# Reading a nanobody interface, change by change

The starting design is a nanobody (VHH) that sits against a helix-turn-helix domain-containing protein from Pseudomonadota, using both its CDR loops and its framework. Every complex here is a computed model, and the binding outcomes are predictions drawn from those models, not measurements.

Target sequence: MQTKEFGKRLRAARERSNLTQERLGMELGVSKTTVSSWELGNDPPRFSYLLELKRVLDVSLDELVYGHDADLREAQTITTSDDGEVALIKAYRRLTIKRRKALLGLIEE

Starting nanobody: EVQLVESGGGVVQPGGSLRLSCVASRIIVSSNVMAWYRQTPGNQRDWLATINTFGNTYYADSVKGRFTVSRDNAKNTVYLQMNSLRPEDTALYYCRDVRGGYWGQGTLVTVSS

Computed backbone of the complex, before any changes:
């Protein structure tokens, strides 16, 4: 779910910047097909590309992760006994607020 | 700490050529996506050229056919060969590690008669 919504917001940000998929890909050193796959939600960009996408598209990571309705989402409580999920939450809690926001948009279910 | 050091800038006449160098430390240029940008006062940095880990090169329309990005893996250096320089190419030129988000300090190119 988040991958497709992220892809839609990525496409919207690219279009607002008047960039084709090809032109964006050239600057990032990836193919047009790679950018298309990101926008369709087939594959997320590697984490290392998020900061460059923010810079090139002049968009906040909060916008990419949550869009315009990010502040309107209700808080959700998730209960888990999965050791991997607990480890992820602990690692997330050690991140700075800036890095927490950067990570949230890339997490797939 | 990653450092990118540009050099090779200077004053050149219109139609002239320069080769810029970007020497990297603590990253390997052939294992990273490397790019060149330039900036004039009061403006955003403009993308010029990218070389990816496979050696594929990409160019902005404004410089395609005049500029060539390359690298020398033994020297851990990325180059920008600039030919047929025009006064509008006058700018501060930056090397960038695209995925790492690192910038160099820049090297000034001035094209004037």
């Amino acid at each position: 779910m988040q991958t497709k919504e992220f892809g839609k917001r990525l496409r919207a940000a690219r279009e607002r910047s008047n960039l084709t998929q090809e032109r964006l890909g050239m600057e990032l050193g990836v193919s047009k097909t790679t950018v298309s796959s990101w926008e369709l939600g087939n594959d997320p960009p590697r984490f290392s590309y998020l900061l460059e996408l923010k810079r090139v598209l002049d968009v906040s990571l909060d916008e990419l992760v949550y869009g315009h309705d990010a502040d309107l989402r209700e808080a959700q409580t998730i209960t888990t006994s999965d050791d991997g999920e607990v480890a992820l939450i602990k690692a997330y809690r050690r991140l700075t607020i800036k890095r927490r926001k950067a990570l949230l948009g890339l997490i797939e279910e | 700490e990653v450092q990118l050091v540009e050099s090779g800038g200077g004053v050149v006449q219109p139609g002239g050529s320069l080769r810029l160098s970007c020497v990297a430390s603590r990253i390997i240029v052939s294992s990273n996506v490397m790019a060149w940008y330039r900036q004039t006062p009061g403006n955003q940095r403009d993308w010029l050229a990218t070389i990816n880990t496979f050696g594929n090169t990409y160019y902005a329309d404004s410089v395609k056919g005049r500029f060539t990005v390359s690298r020398d893996n033994a020297k851990n250096t990325v180059y920008l060969q600039m030919n047929s320089l025009r006064p509008e190419d006058t700018a501060l030129y930056y090397c960038r590690d695209v995925r790492g988000g690192y910038w160099g300090q820049g090297t000034l190119v001035t094209v004037s008669s």

Numbering runs sequentially along each chain, without an antibody scheme.

The binder's framework residue W47 lies against target helix residues R23, M26 and E27. Binder Y37 hydrogen-bonds to target E27 and R55, and binder W103 also rests on R55. CDR2 (T50, N52, Y58) covers the target's helix end and turn from M26 to G29. CDR3 (R96, V98, R99) faces target L28 and a helix bearing S48, Y49, E52 and R55.

Each round alters the parent sequence, meaning the best design so far, and is compared with it.

## Round 1

Q: What does T50N do in CDR2?

A: The variant is predicted to bind far more weakly. Binder T50 hydrogen-bonds to the backbone of target M26 and E27, while the N50 design finds no reliable pose. Asparagine is also polar, but its longer reach may miss those fixed backbone atoms. The parent stays.

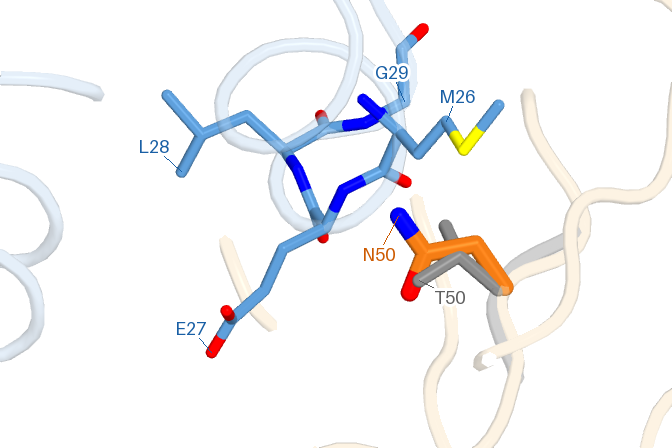
T50N overlaid on the parent's pose near target M26 to G29, with the old side chain gray, the new one orange and the target blue. Only one of the repeated predictions is pictured each time, with dashes for its possible hydrogen bonds; a bond that most other predictions lack is treated as absent in the text.

## Round 2

Q: How does Y58F+Y59K+R96S fare?

A: Predicted binding is far weaker, and the parent is kept. In the parent, Y58 lies against target M26 and G29, Y59 grazes M26, and R96 forms a salt bridge with target E52. The variant has no dependable placement, and this round alone cannot apportion blame.

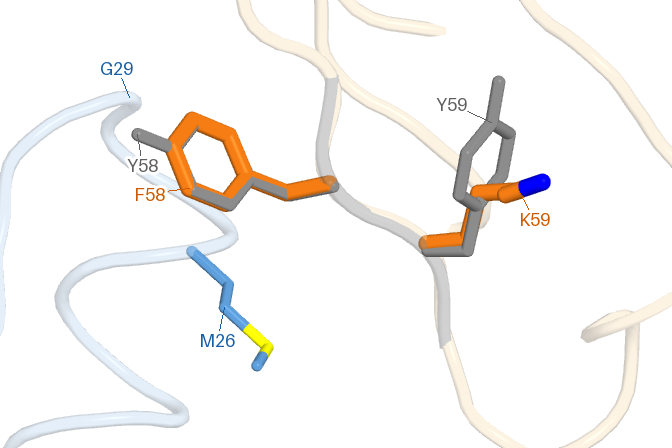
Y58F and Y59K on the parent's pose, beside target M26 and G29.

## Round 3

Q: What about R96S alone, in CDR3?

A: It ranks far lower and is dropped. R96 pairs with target E52 and leans on target R55 despite their like charges. Short, neutral serine can supply neither the charge nor the reach, which probably explains why no clear pose emerges. This change would suffice to account for round 2.

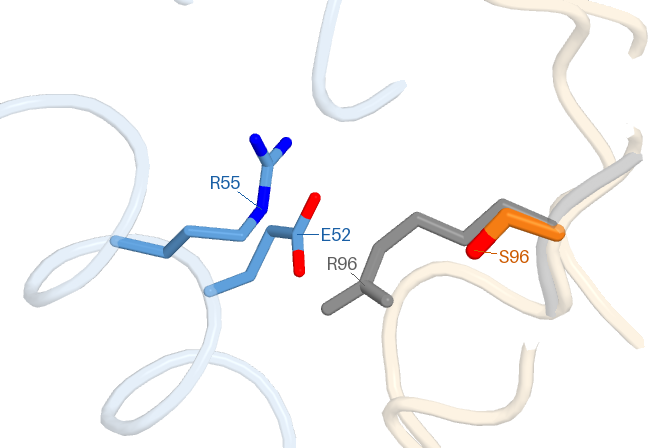
R96S on the parent's pose, with target E52 and R55.

## Round 4

Q: Can a small polar side chain replace the ring, as in Y58T?

A: The design is predicted to bind much more weakly. Its placement becomes uncertain, perhaps because threonine is too small to cover target M26 and G29 as tyrosine does. Y58 remains.

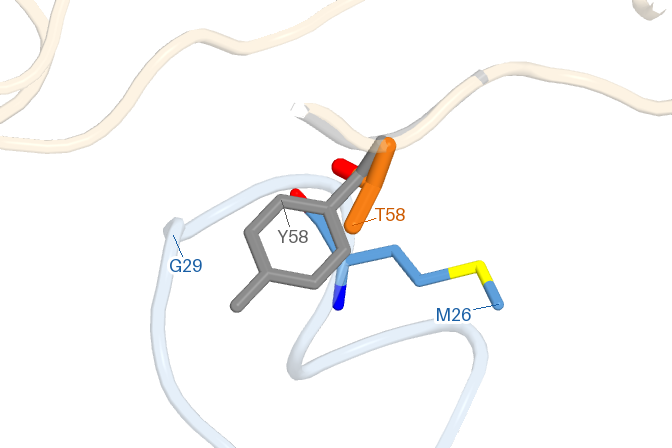
Y58T on the parent's pose, facing target M26 and G29.

## Round 5

Q: What follows from T50Y+Y58F+V98A?

A: This combination ranks far lower, with no credible pose, and is set aside. Tyrosine puts bulk where T50 meets the target backbone, and alanine shortens V98, which touches target L28 and E52. Either could hurt, but neither is separated from the other or from Y58F.

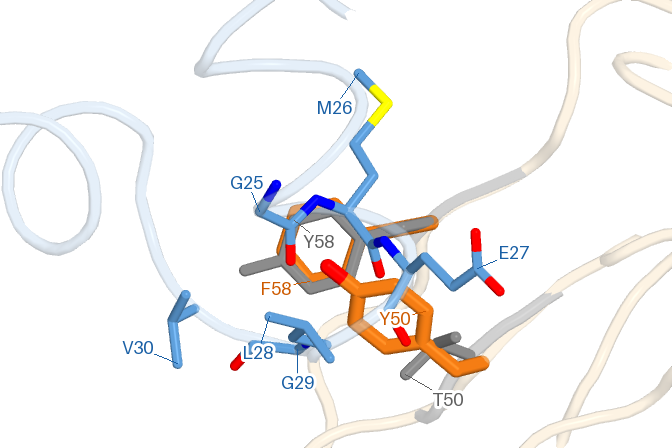
T50Y and Y58F on the parent's pose, along target G25 to V30.

## Round 6

Q: And Y58F by itself?

A: Predicted binding is about the same. F58 rests on target M26 and G29 just as Y58 does, suggesting that the ring does the work and the hydroxyl is dispensable. The losses in rounds 2 and 5 therefore probably involve the other changes. With no gain, the parent keeps Y58.

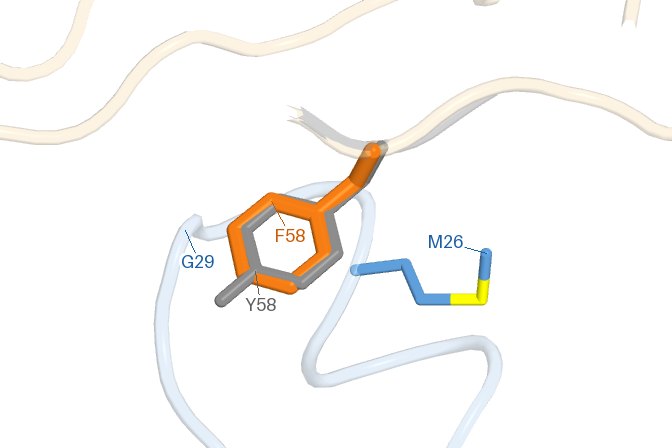
Y58F next to target M26 and G29.

## Round 7

Q: How does a positive charge fare in CDR2, with T50K?

A: Predicted binding is much weaker. Although target E27 is acidic, T50 bonds to its backbone and that of M26. Lysine is likely too long for so close an approach, and the variant cannot be placed with confidence. T50 stays.

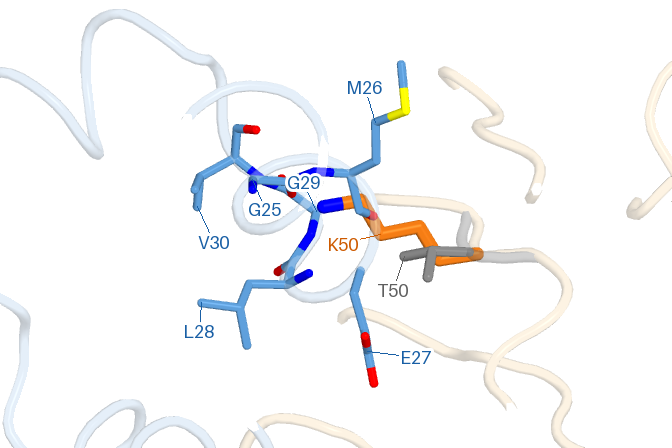
T50K on the parent's pose, near target G25 to V30.

## Round 8

Q: What happens with T57I+V98I+R99L?

A: The design is predicted to bind more tightly and becomes the parent sequence. L99 keeps the packing against target S48 and Y49 while removing a positive charge near target R46, a plausible source of the gain. I98 still touches target E52 but no longer L28, and position 57 makes no steady contact before or after.

The gain comes even though binder Y37 loses its hydrogen bond to target E27 and its packing on E27 and R55. No change is tested alone, so the credit is shared.

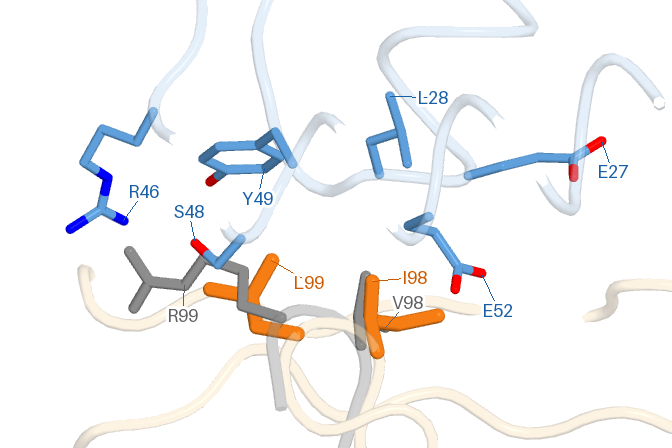
R99L and V98I among target L28, R46, S48, Y49 and E52.

## Round 9

Q: Does another ring serve, as in Y58H?

A: The variant ranks far lower, lacking a trustworthy pose, and is discarded. Histidine is smaller and more polar than tyrosine or phenylalanine, so target M26 and G29 seem to need more than aromaticity alone.

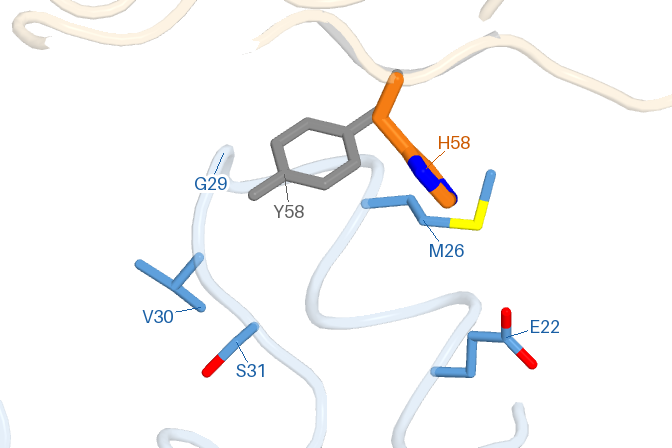
Y58H on the parent's pose, near target E22, M26, G29 and S31.

## Round 10

Q: Where does N52R+Y58L+I98H lead?

A: It is predicted to bind far more weakly, so the parent stands. The changes replace N52, which hydrogen-bonds to the backbone of target G29, the ring over target M26, and the isoleucine against target E52. With no settled pose, their effects cannot be untangled.

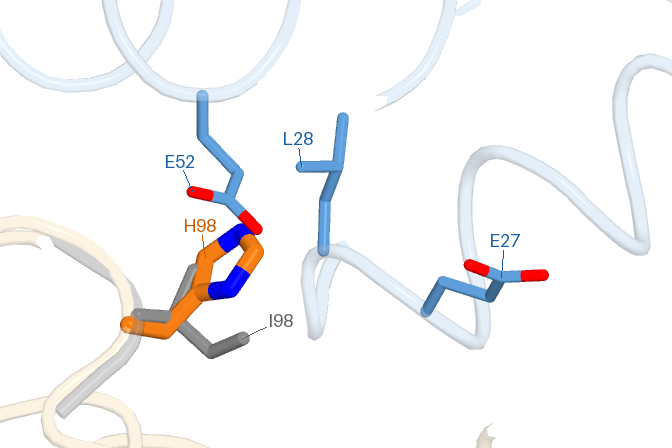
I98H on the parent's pose, with target E27, L28 and E52.

## Round 11

Q: What is the effect of T50Y+R96L+I98L?

A: Predicted binding is far weaker, and none of the changes is kept. Leucine cannot form R96's salt bridge with target E52, and tyrosine may crowd the backbone that T50 contacts. No firm pose appears, and we learn little about the milder I98L.

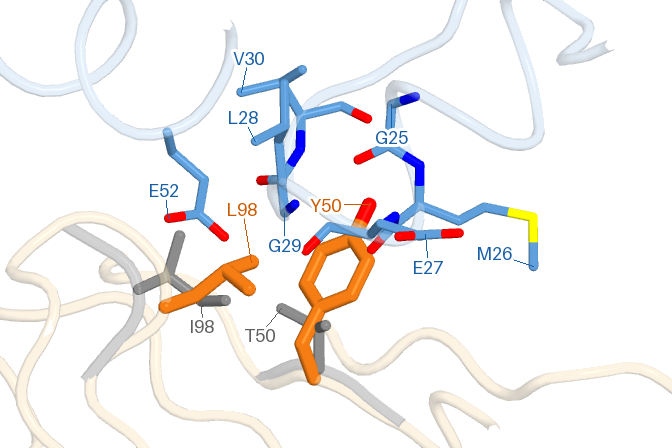
T50Y and I98L on the parent's pose, with target G25 to V30 and E52.

## Round 12

Q: What does an amide do in place of the ring, with Y58N?

A: It ranks much lower and is not retained. The model offers no convincing placement. Like threonine and histidine, asparagine presumably lacks the broad nonpolar face that suits target M26 and G29.

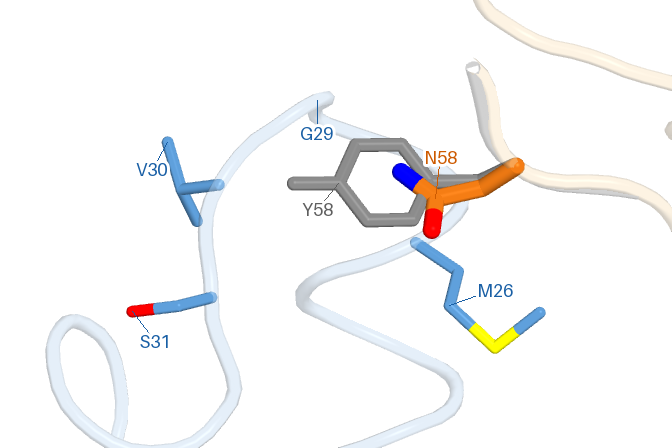
Y58N on the parent's pose, near target M26 and G29 to S31.

## Round 13

Q: And an amide in CDR3, with R96N?

A: Again the design is predicted to bind much more weakly, with its pose unresolved. As with serine, removing the repulsion from target R55 apparently cannot repay losing the salt bridge to target E52. R96 stays.

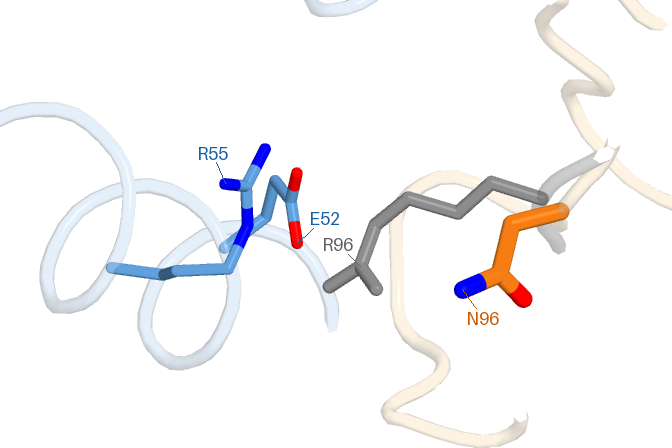
R96N on the parent's pose, beside target E52 and R55.

## Round 14

Q: How does S31E+N52T+L99K, spanning all the CDRs, compare?

A: It ranks far lower and leaves the parent in place. S31 has no steady target contact, N52 holds the backbone of target G29, and L99 lies on target S48 and Y49. Lysine could be repelled by target R46, but the starting design holds a pose with arginine there, so that alone is unlikely to explain the loss of a reliable one here.

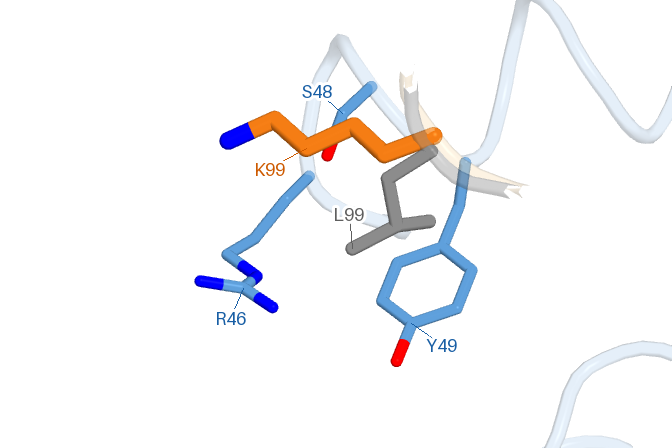
L99K on the parent's pose, with target R46, S48 and Y49.

## Round 15

Q: What does V33N do in CDR1?

A: Predicted binding is stronger, and this becomes the parent sequence. V33 only brushes target L28, G29 and Y49, whereas N33 hydrogen-bonds to the L28 backbone and to Y49. An amide of similar size seems to find polar partners that valine cannot use. Binder Y37 also regains its hydrogen bond to target E27 and its packing on E27 and R55.

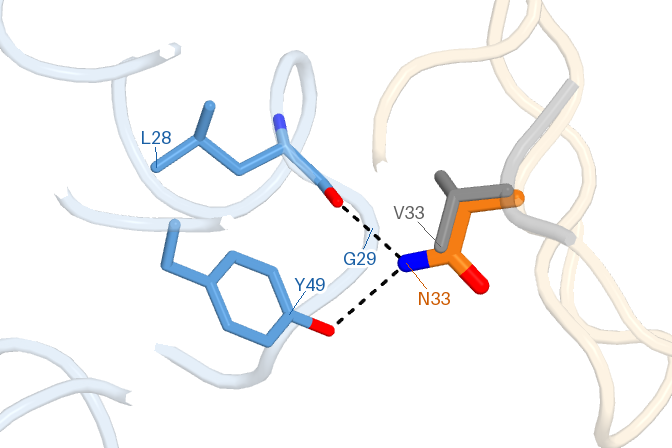
V33N beside target L28, G29 and Y49.

## Round 16

Q: What if that position grows, with N33Y?

A: The variant is predicted to bind far more weakly and has no dependable pose. Tyrosine is unlikely to reproduce the amide's bonds to target L28 and Y49. Since valine is also accommodated, excess bulk is the likelier problem. N33 is retained.

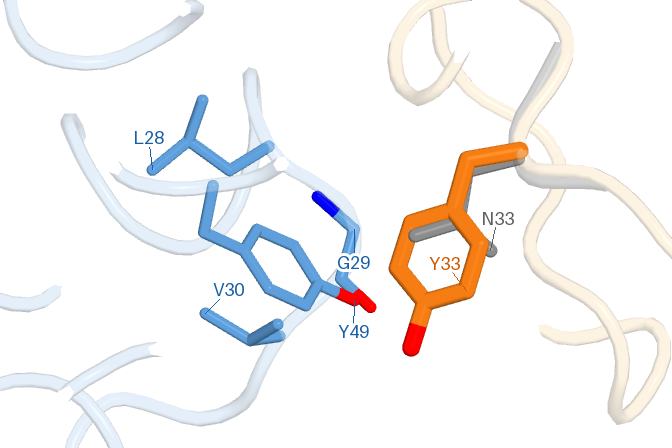
N33Y on the parent's pose, near target L28 to V30 and Y49.

## Round 17

Q: What comes of T50G+Y58R+L99R?

A: The design ranks far lower and is dropped. Glycine removes T50's hydroxyl from the target backbone, arginine replaces the ring on target M26 and G29, and a positive charge returns near target R46. Each may contribute, but without a clear pose none can be singled out.

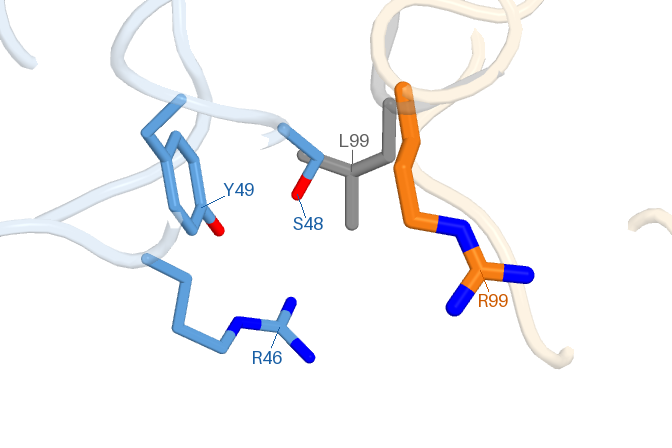
L99R on the parent's pose, facing target R46, S48 and Y49.

## Round 18

Q: How does Y59F+R96K+L99H fare?

A: Predicted binding is weaker, though a pose survives. K96 keeps the salt bridge to target E52 and stays near the like charge of R55, but loses arginine's packing against it. H99 still lies on target S48 and Y49 and adds a hydrogen bond to S48, while F59, like Y59, only grazes target M26. The lost packing may outweigh the new bond, but the changes are not separated. The parent stays.

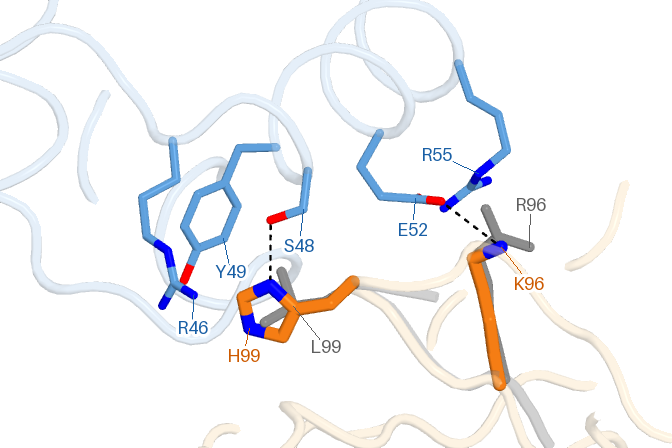
L99H and R96K among target R46, S48, Y49, E52 and R55.

## What this target wants from a binder

The best design is the round 15 parent, carrying V33N+T57I+V98I+R99L. It ranks far higher than the start, and its predicted interface is moderately confident.

Final nanobody: EVQLVESGGGVVQPGGSLRLSCVASRIIVSSNNMAWYRQTPGNQRDWLATINTFGNIYYADSVKGRFTVSRDNAKNTVYLQMNSLRPEDTALYYCRDILGGYWGQGTLVTVSS

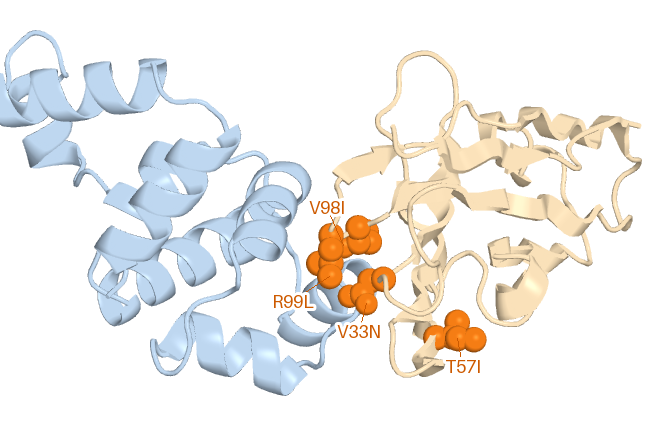
The final complex, with the target pale blue, the binder pale orange and side chains that differ from the start as orange spheres.

Around the target's M26 to G29 turn, the predictions favor compact polar side chains that reach its backbone: threonine at binder position 50 and asparagine at 33, which also bonds to target Y49. N52 plays a similar part, though it is never changed alone. Position 58 favors a broad aromatic ring, tyrosine or phenylalanine, over target M26 and G29.

In CDR3, the predictions favor a positive charge at 96 for target E52, with arginine also packing on target R55. Nonpolar I98 and L99 suit the surface of target S48, Y49 and E52, but their support comes only as a group with I57. Framework Y37, W47 and W103 complete the interface, with no alternatives tested.

The predictions argue against larger side chains at 50, a bulky ring at 33, smaller polar residues at 58, loss of the charge at 96 and, more tentatively, a positive charge at 99 beside target R46.